# Mutating a minibinder against a MerR regulator

The target is a DNA-binding MerR transcriptional regulator from Actinomycetes, possibly just one domain of it: MAPMNDHTLYPVGDAARRSGLSVSAVRFYADSRLIEPTGLNEAGHRMYDIHAIARLELGRTLRELDTDLDEIRRLLEGGTTLHDLLATHLEIVERQERTLRARRAVLRAVAADGGRDGLARARHDRRLRADHRPRYW

The starting design is a 94-residue minibinder: PSKKEKREVWQRFLRRLKQVVPLFRKIHEKLTPEEREKFLHLEVRIVLFLKRTAENGGKADEEEKESVIKAMKKFFEKNPEVLEYFEKIEKILN

This is the structural model for those sequences.
């Protein structure tokens, strides 16, 4: 036995263990032609070399980053880059944060105006004094 | 951790990611198609490290950090034209 020659092909079970995926996930990637096996053995079973296992691990890691399957396919096929995908996701998060900040500012202004200015304005208007009055504007 | 602490850690992750993205683009522009495929594996490791650091309350796993930096150095020793971007990424990881 000569394990030092790394031309070894691994069946689905070993490929799953080495890549940190379930067997069903490995089979799904092959069935969808997202991450294909290196070849088939004599019985027609899917076999994976170390490079295919590295691609399986990449797929697992991309899923861990919440990358959807269509994005993973585009990355692996060269249809996009990681920096473009990340830039797009960052733009989406920034837009959501701006929207949320704007909503919070409106809600705070409504709460403060309804509770404070209403009462203060009513008292201020009744005084009918000629003293130096602050301007609301 | 509190909601405020979680948000602060998440904001730091996003800031680091915003810094890394343009550096990844600059490096990618200087690589061949074969080099770009290898770089993708490295890029994913860097982003995962940043995400795991955020998930760990902002505390980096020093062993994982050293492993990522070693992989970066190995890649960029063969690509001296991108070394300046690598140095900036290394600072972001620290």

Two binder helices meet a largely helical site. Helix 1 lies along the target's His83, Leu86, Leu90 and Glu94, while helix 2 covers its Leu58, Thr61, Leu65 and Leu82. Every structure here is predicted, and every binding outcome is computed from those structures rather than measured. Each mutant is made from the running best, initially the starting design.

## R25H/H28Q

Is R25H/H28Q predicted to bind better than the running best? No, it is a poorer binder in the model. The binder's His25 adds a hydrogen bond to the target's His83, and Gln28 still touches Thr81 and His83. These contacts don't explain the decline, though losing arginine's positive charge or the ring at 28 might.

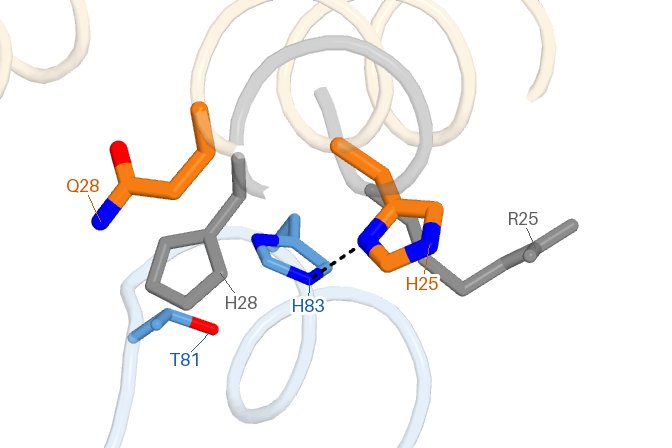
H28Q and R25H beside the target's Thr81 and His83, with old side chains gray, new ones orange and target residues blue. Here and below, any dashes link polar atoms that lie close in one sampled model; the description keeps to bonds found in a majority of the models.

## L48V/R52K

Does L48V/R52K make a stronger or a weaker binder? Neither; predicted binding is about equal, so the starting design stays. The binder's Val48 keeps the target's Thr61 and trades Glu64 for Leu65. Lys52 gives up a salt bridge to the target's Glu64 but escapes the like charge of Arg60, changes that may cancel.

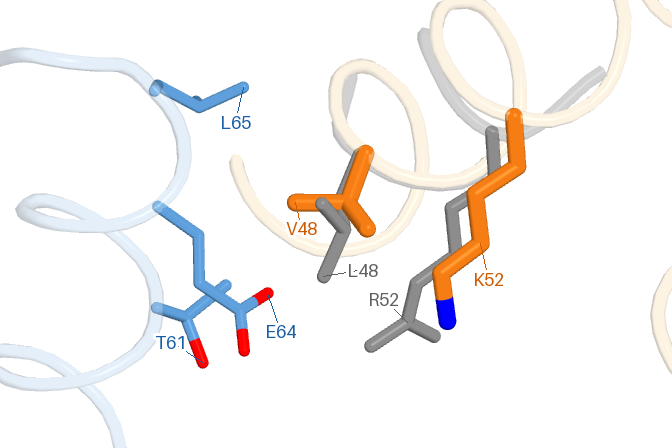
L48V and R52K with the target's Thr61, Glu64 and Leu65.

## L14E/L17A/R25F/L40V

Is L14E/L17A/R25F/L40V deleterious to predicted binding? Yes, severely, and no reliable complex emerges. The binder's Leu17 had rested on the target's Leu86 and Leu90, and Leu40 on Leu58, Leu75 and Leu82. Shrinking both plausibly strips hydrophobic contact from both helices, though a new acid near the target's Glu97 and the loss of Arg25 could contribute.

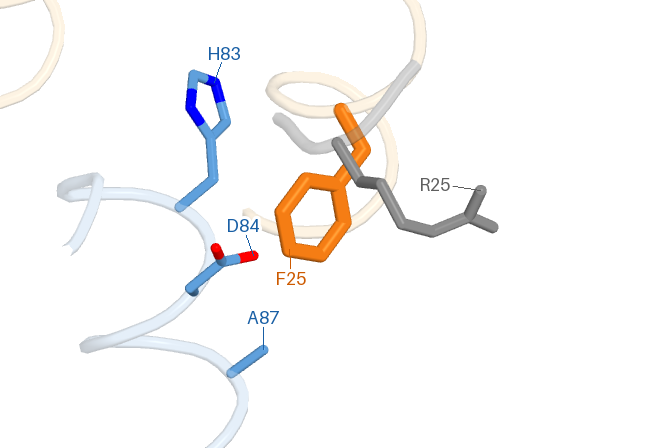
R25F with the target's His83, Asp84 and Ala87.

## K18R/E43R

Should we expect K18R/E43R to be the better binder? No, it is predicted to be far poorer, with no dependable placement. The binder's Lys18 had formed a salt bridge with the target's Glu94, and Glu43 had touched Leu82. Arginine preserves the charge at 18 but reverses it at 43, making 43 the likelier suspect, although neither is tested alone.

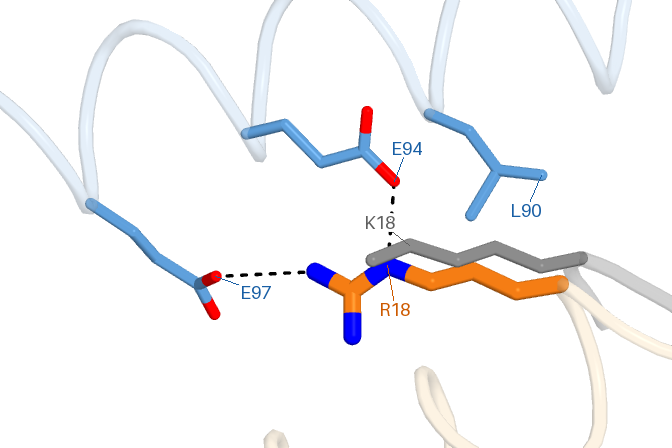
K18R with the target's Leu90, Glu94 and Glu97.

## F24K/R25E/H41D/K51D

Is F24K/R25E/H41D/K51D modelled as stronger or weaker? Much weaker, and its position on the target is uncertain. The binder's Phe24 had touched the target's Leu86, and His41 its Ala54 and Leu58, nonpolar surfaces ill suited to charges. Asp51 also cannot be expected to replace lysine's hydrogen bond to the backbone of the target's Glu64.

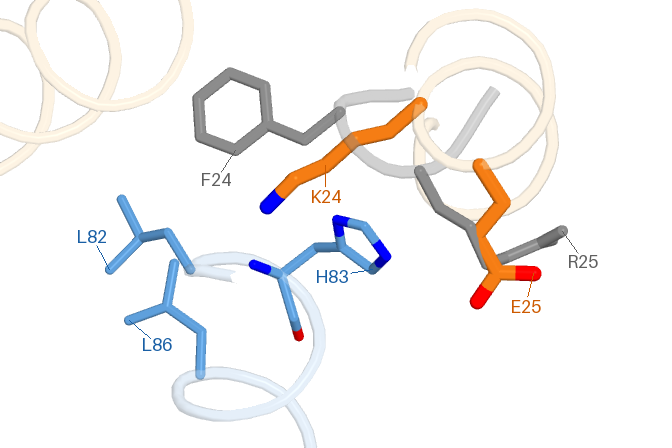
F24K and R25E, laid onto the earlier design's pose, with the target's Leu82, His83 and Leu86.

## K18I/E43W/V44M/L48Y

Does K18I/E43W/V44M/L48Y harm predicted binding? Yes, greatly; the model finds no convincing way to dock it. Isoleucine at binder position 18 cannot pair with the target's Glu94. The other three mutations enlarge helix 2 side chains already touching the target, including Val44 against Leu58, Thr61 and Leu62, so crowding is plausible.

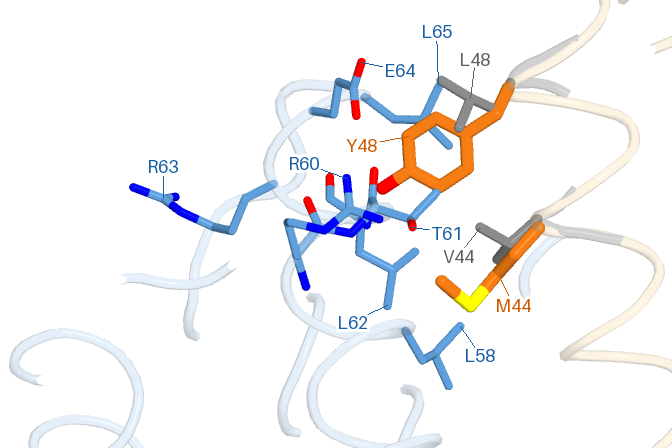
V44M and L48Y, laid onto the earlier design's pose, with the target's Leu58, Thr61, Leu62, Glu64 and their neighbors.

## R25E/L40V

Does R25E/L40V improve on the running best? No, it is a poorer binder by prediction. The binder's Leu40 had reached the target's Leu58, Leu75 and Leu82, whereas the shorter valine only grazes Leu58 and Leu82. Glu25 still touches the target's His83, but brings an acid near Asp84. Either change could be responsible.

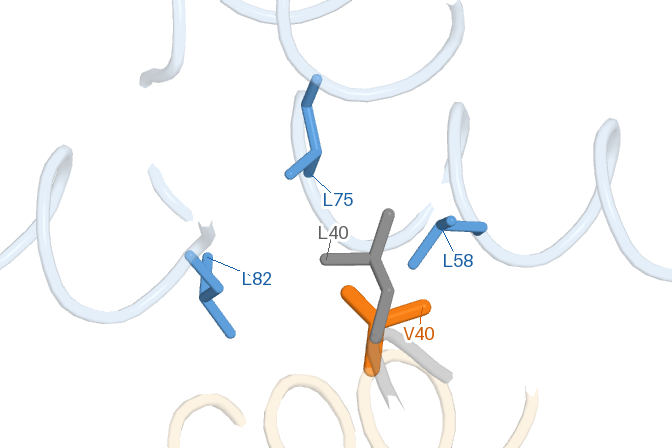
L40V with the target's Leu58, Leu75 and Leu82.

## K18L/H28M

Would K18L/H28M bind more strongly or more weakly? Far more weakly, the model predicts. The binder's Leu18 still touches the target's Leu90 but loses the Glu94 salt bridge, and Gln11's hydrogen bond to Glu97 disappears too. Met28 keeps histidine's partners, so the lost polar links are the more visible explanation.

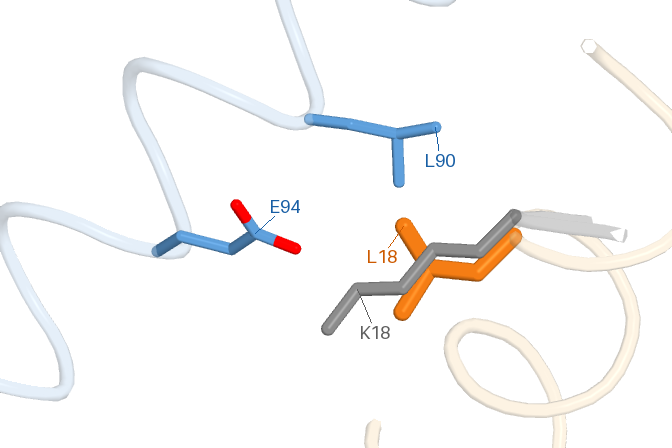
K18L with the target's Leu90 and Glu94.

## E43Q/E64F

Is E43Q/E64F deleterious? No, it is predicted to be advantageous, and it becomes the running best. The binder's Gln43 touches the target's Leu82 as glutamate did, and binder position 64 has no lasting contact before or after. The contacts don't explain the gain, but a neutral amide may be easier than an acid to bury beside leucine.

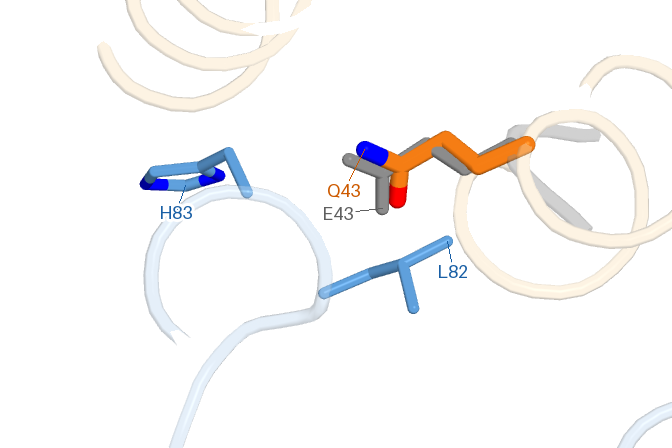
E43Q with the target's Leu82 and His83.

## L17A/V21R/Q43N/R52L

Is L17A/V21R/Q43N/R52L the better binder? No, it is predicted to be far poorer, and it docks differently. The binder's Leu17 and Val21 had both covered the target's Leu86. Now Ala17 merely brushes Leu65, Arg21 pairs with the target's Glu64, Asn43 leaves Leu82, and Leu52 meets Ile92 and Gln96. Losing the hydrophobic face of helix 1 probably helps dislodge the binder.

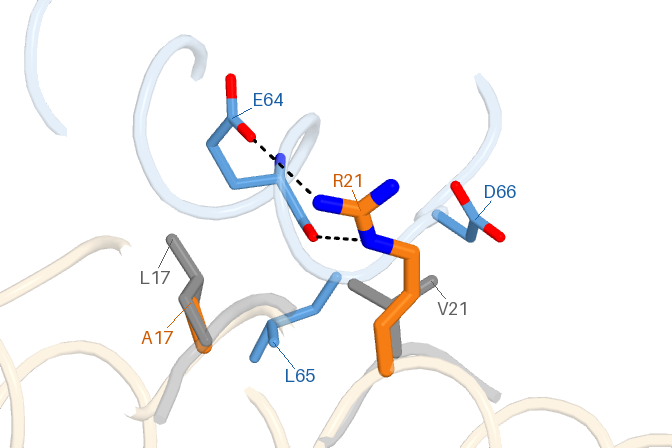
V21R and L17A with the target's Glu64, Leu65 and Asp66, the old binder laid onto the new pose.

## H28Q/L48I

Does H28Q/L48I strengthen or weaken predicted binding? It weakens it greatly. The binder's Gln28 keeps the target's His83 but loses Thr81, while Ile48 keeps Thr61 and Leu65 but loses Glu64. Such small changes hardly explain the drop. Valine made the same contacts at 48 in a neutral mutant, so suspicion leans toward Gln28, now present in two declines.

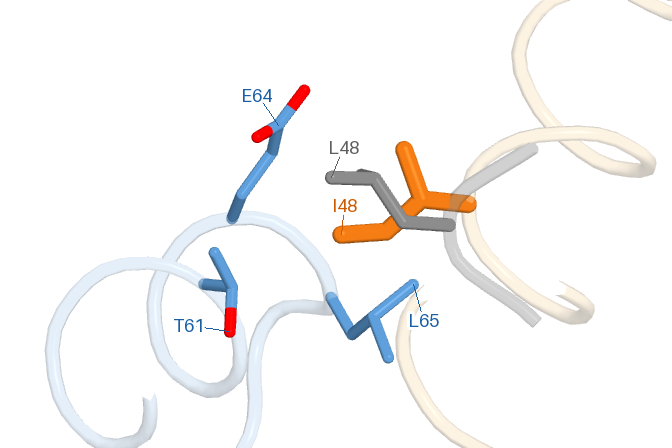
L48I with the target's Thr61, Glu64 and Leu65.

## H28N/R45F

Does H28N/R45F hurt predicted binding? No, it is neutral, and the running best stays. The binder's Arg45 had no regular partner, but Phe45 nestles among the target's Met1, Met4, His51 and Ala54, while Asn28 hydrogen-bonds to His83. The binder shifts, losing links from Gln11 to the target's Glu97, Phe24 to Leu86 and Glu37 to Arg55. Gains and losses may balance.

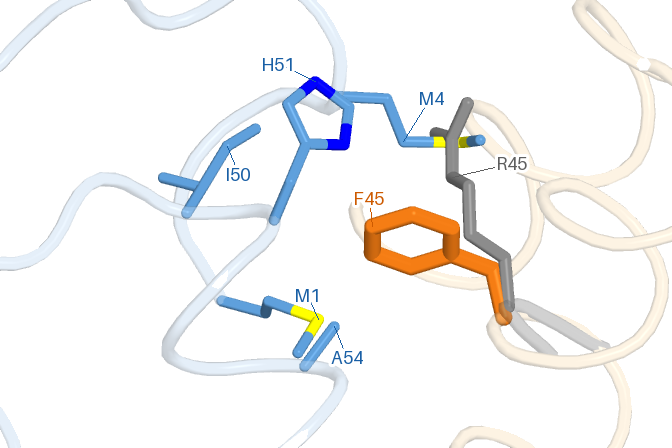
R45F with the target's Met1, Met4, Ile50, His51 and Ala54, the old binder laid onto the new pose.

## R25K/S67Q

Is R25K/S67Q expected to outdo the running best? No, they are on par, so it is not kept. In the running best, the binder's Arg25 touches the target's His83 and forms a salt bridge with Asp84. Lysine keeps only the His83 contact, suggesting that the bridge is dispensable. Binder position 67, on helix 3, stays clear of the target.

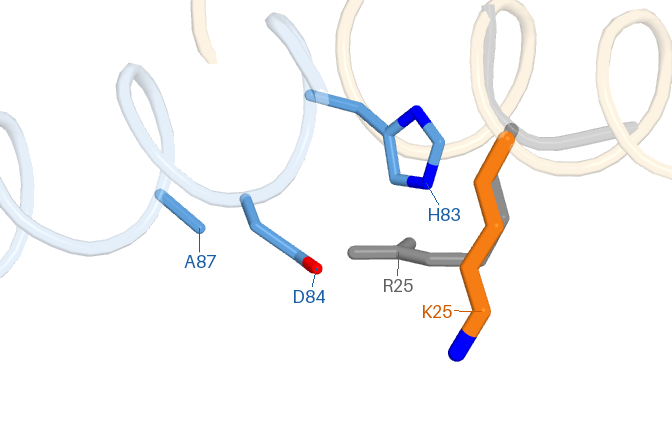
R25K with the target's His83, Asp84 and Ala87.

## F13M/L14I/E37S/Q43Y

Is F13M/L14I/E37S/Q43Y stronger or weaker? It is computed to be far weaker. The binder's Tyr43 reaches beyond the target's Leu82 to Leu85 and Leu86, and hydrogen-bonds to His89. However, Ser37 loses the salt bridge to the target's Arg55, Met13 swaps Trp137 for Val93, and Ile14 presses against Glu94 and Glu97. Added contacts need not mean a better fit.

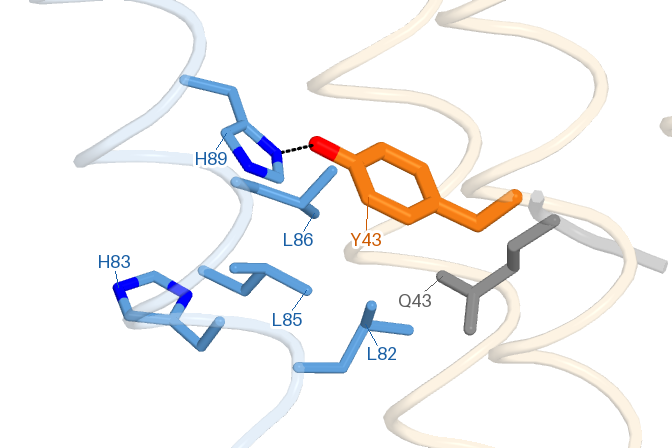
Q43Y with the target's Leu82, His83, Leu85, Leu86 and His89.

## L14M/K18N/L40M/V44L

Is L14M/K18N/L40M/V44L damaging? Yes, it is predicted to be highly deleterious. The binder's Asn18 loses the salt bridge to the target's Glu94, echoing Leu18. Met14 adds contact with the target's Leu90, and Leu44 takes over Leu82 from Met40. Links to the target's Glu97 and Arg55 vanish too, and the rearranged hydrophobic contacts apparently cannot compensate.

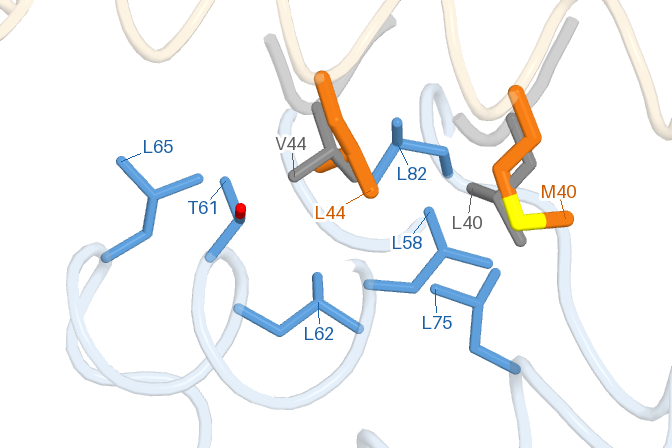
V44L and L40M with the target's Leu58, Thr61, Leu62, Leu65, Leu75 and Leu82.

## R25F/R52E

Does R25F/R52E give a better binder? No, a poorer one in the prediction. The binder's Phe25 spreads over the target's His83, Asp84 and Ala87 but cannot form a salt bridge. Glu52 turns an attraction to the target's Glu64 into a meeting of like charges. Since lysine lost either bridge without apparent cost, that repulsion or the missing positive charge at 25 may matter more.

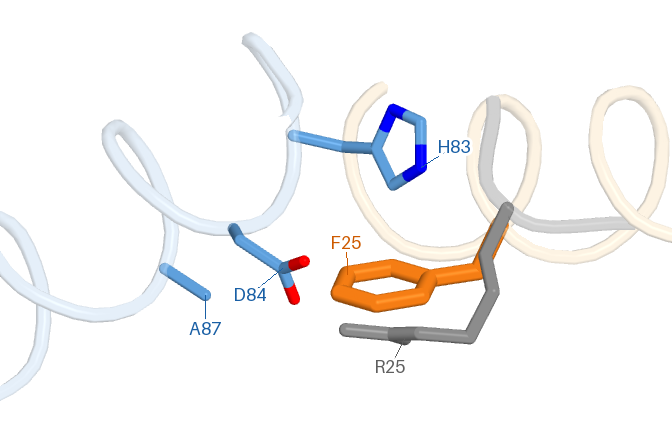
R25F with the target's His83, Asp84 and Ala87.

## R25K/H41K/R45F/E55L

Does R25K/H41K/R45F/E55L bind more strongly or more weakly? More strongly, by prediction, and it becomes the running best. The binder's Phe45 settles among the target's Met1, Met4, Ile50, His51 and Ala54, a mostly nonpolar patch suited to an aromatic ring. Lys41 withdraws from Ala54 and Leu58, Lys25 keeps His83, and Leu55 has no partner.

The binder shifts, giving up its links to the target's Glu97 and Arg55, while its Trp10, Phe13 and Leu14 gain Leu65, Thr61 and Leu90, respectively. R45F was neutral alongside H28N, so the credit belongs to the combination.

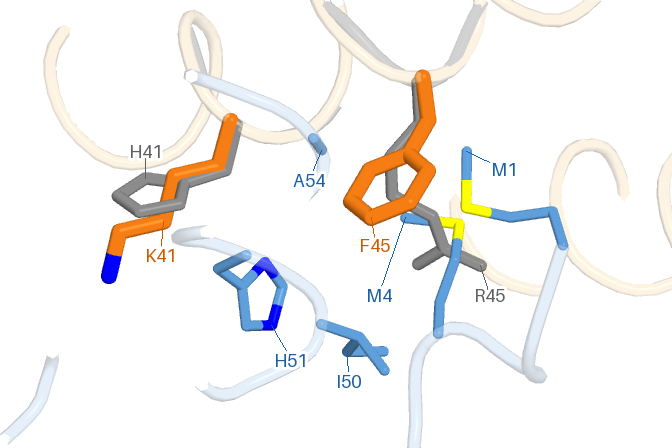
R45F and H41K with the target's Met1, Met4, Ile50, His51 and Ala54, the old binder laid onto the new pose.

## F13L/L14M/F45V/R52K

Is F13L/L14M/F45V/R52K deleterious to predicted binding? Yes, strongly. The binder's Val45 loses the whole patch that phenylalanine covered, and Leu13 leaves the target's Thr61, though Met14 keeps Leu90. Arg52 had been touching the target's Met1, hydrogen-bonding to the Arg18 backbone and pairing with Glu57; lysine does none of this. The binder shifts, and helix 3 loses Met1 and Met4, suggesting that these contacts support one another.

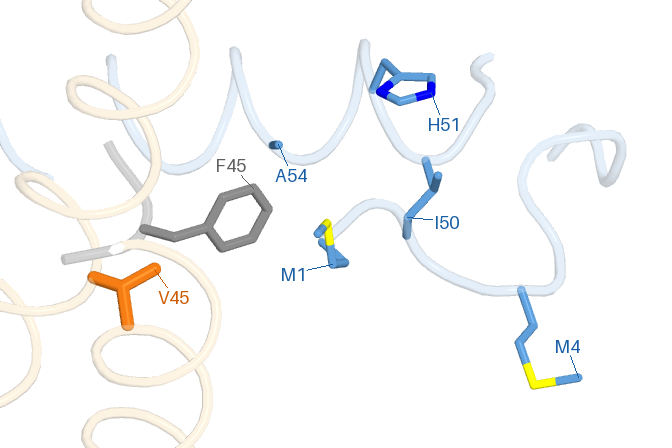
F45V with the target's Met1, Met4, Ile50, His51 and Ala54.

## L14V/L40M/F45M/V47M

Is L14V/L40M/F45M/V47M predicted to be the better binder? No, it is far poorer. The binder's Met45, although hydrophobic, fails to hold phenylalanine's patch, and Val14 only skims the target's Leu90. Met40 adds Leu75, and Met47 reaches Thr61, Leu82 and Leu86, but the binder shifts and loses contacts with the target's Ala54 and Arg18. A flexible chain seems a poor substitute for the ring at 45.

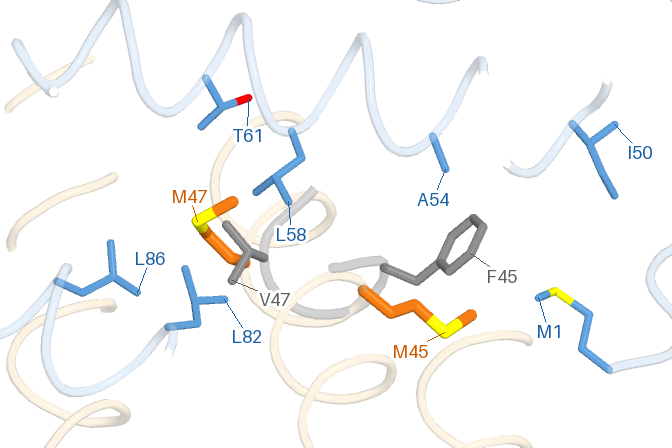
V47M and F45M with the target's Met1, Ile50, Ala54, Leu58, Thr61, Leu82 and Leu86.

## The overall best design

The best design carries E43Q/E64F and R25K/H41K/R45F/E55L. It has a confidently modelled interface and is predicted to bind far better than the starting design.

Its sequence is: PSKKEKREVWQRFLRRLKQVVPLFKKIHEKLTPEEREKFLKLQVFIVLFLKRTALNGGKADEEFKESVIKAMKKFFEKNPEVLEYFEKIEKILN

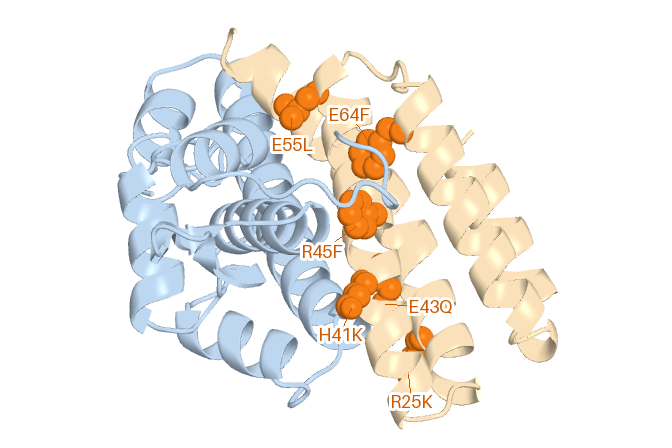
The whole final complex, with the target pale blue, the binder pale orange and side chains that differ from the start as orange spheres.

## What this target wants

On binder helix 1, the predictions favor hydrophobic Leu14, Leu17 and Val21 along the target's Leu90, Leu86 and Ala87, with Trp10 and Phe13 covering Leu65 and Thr61. They also favor Lys18 paired with the target's Glu94, and both His28 and a positive residue at 25 beside His83.

On helix 2, they favor Leu40 and neutral Gln43 against the target's Leu82, compact Val44 against Ala54 and Leu58, and Leu48 against Ala54 and Glu57. An aromatic Phe45 fills the patch around the target's Met1, Met4 and Ile50, with helix 3's Phe64 and Ala71 assisting. Lys51 and Arg52 answer the target's Glu64 and Glu57.

The predictions discourage shrinking the hydrophobic anchors, placing charges against the target's leucines, adding bulk at binder positions 43 and 44, and replacing Lys18 or Phe45. Every mutant combined several mutations, so these preferences remain inferences about individual positions.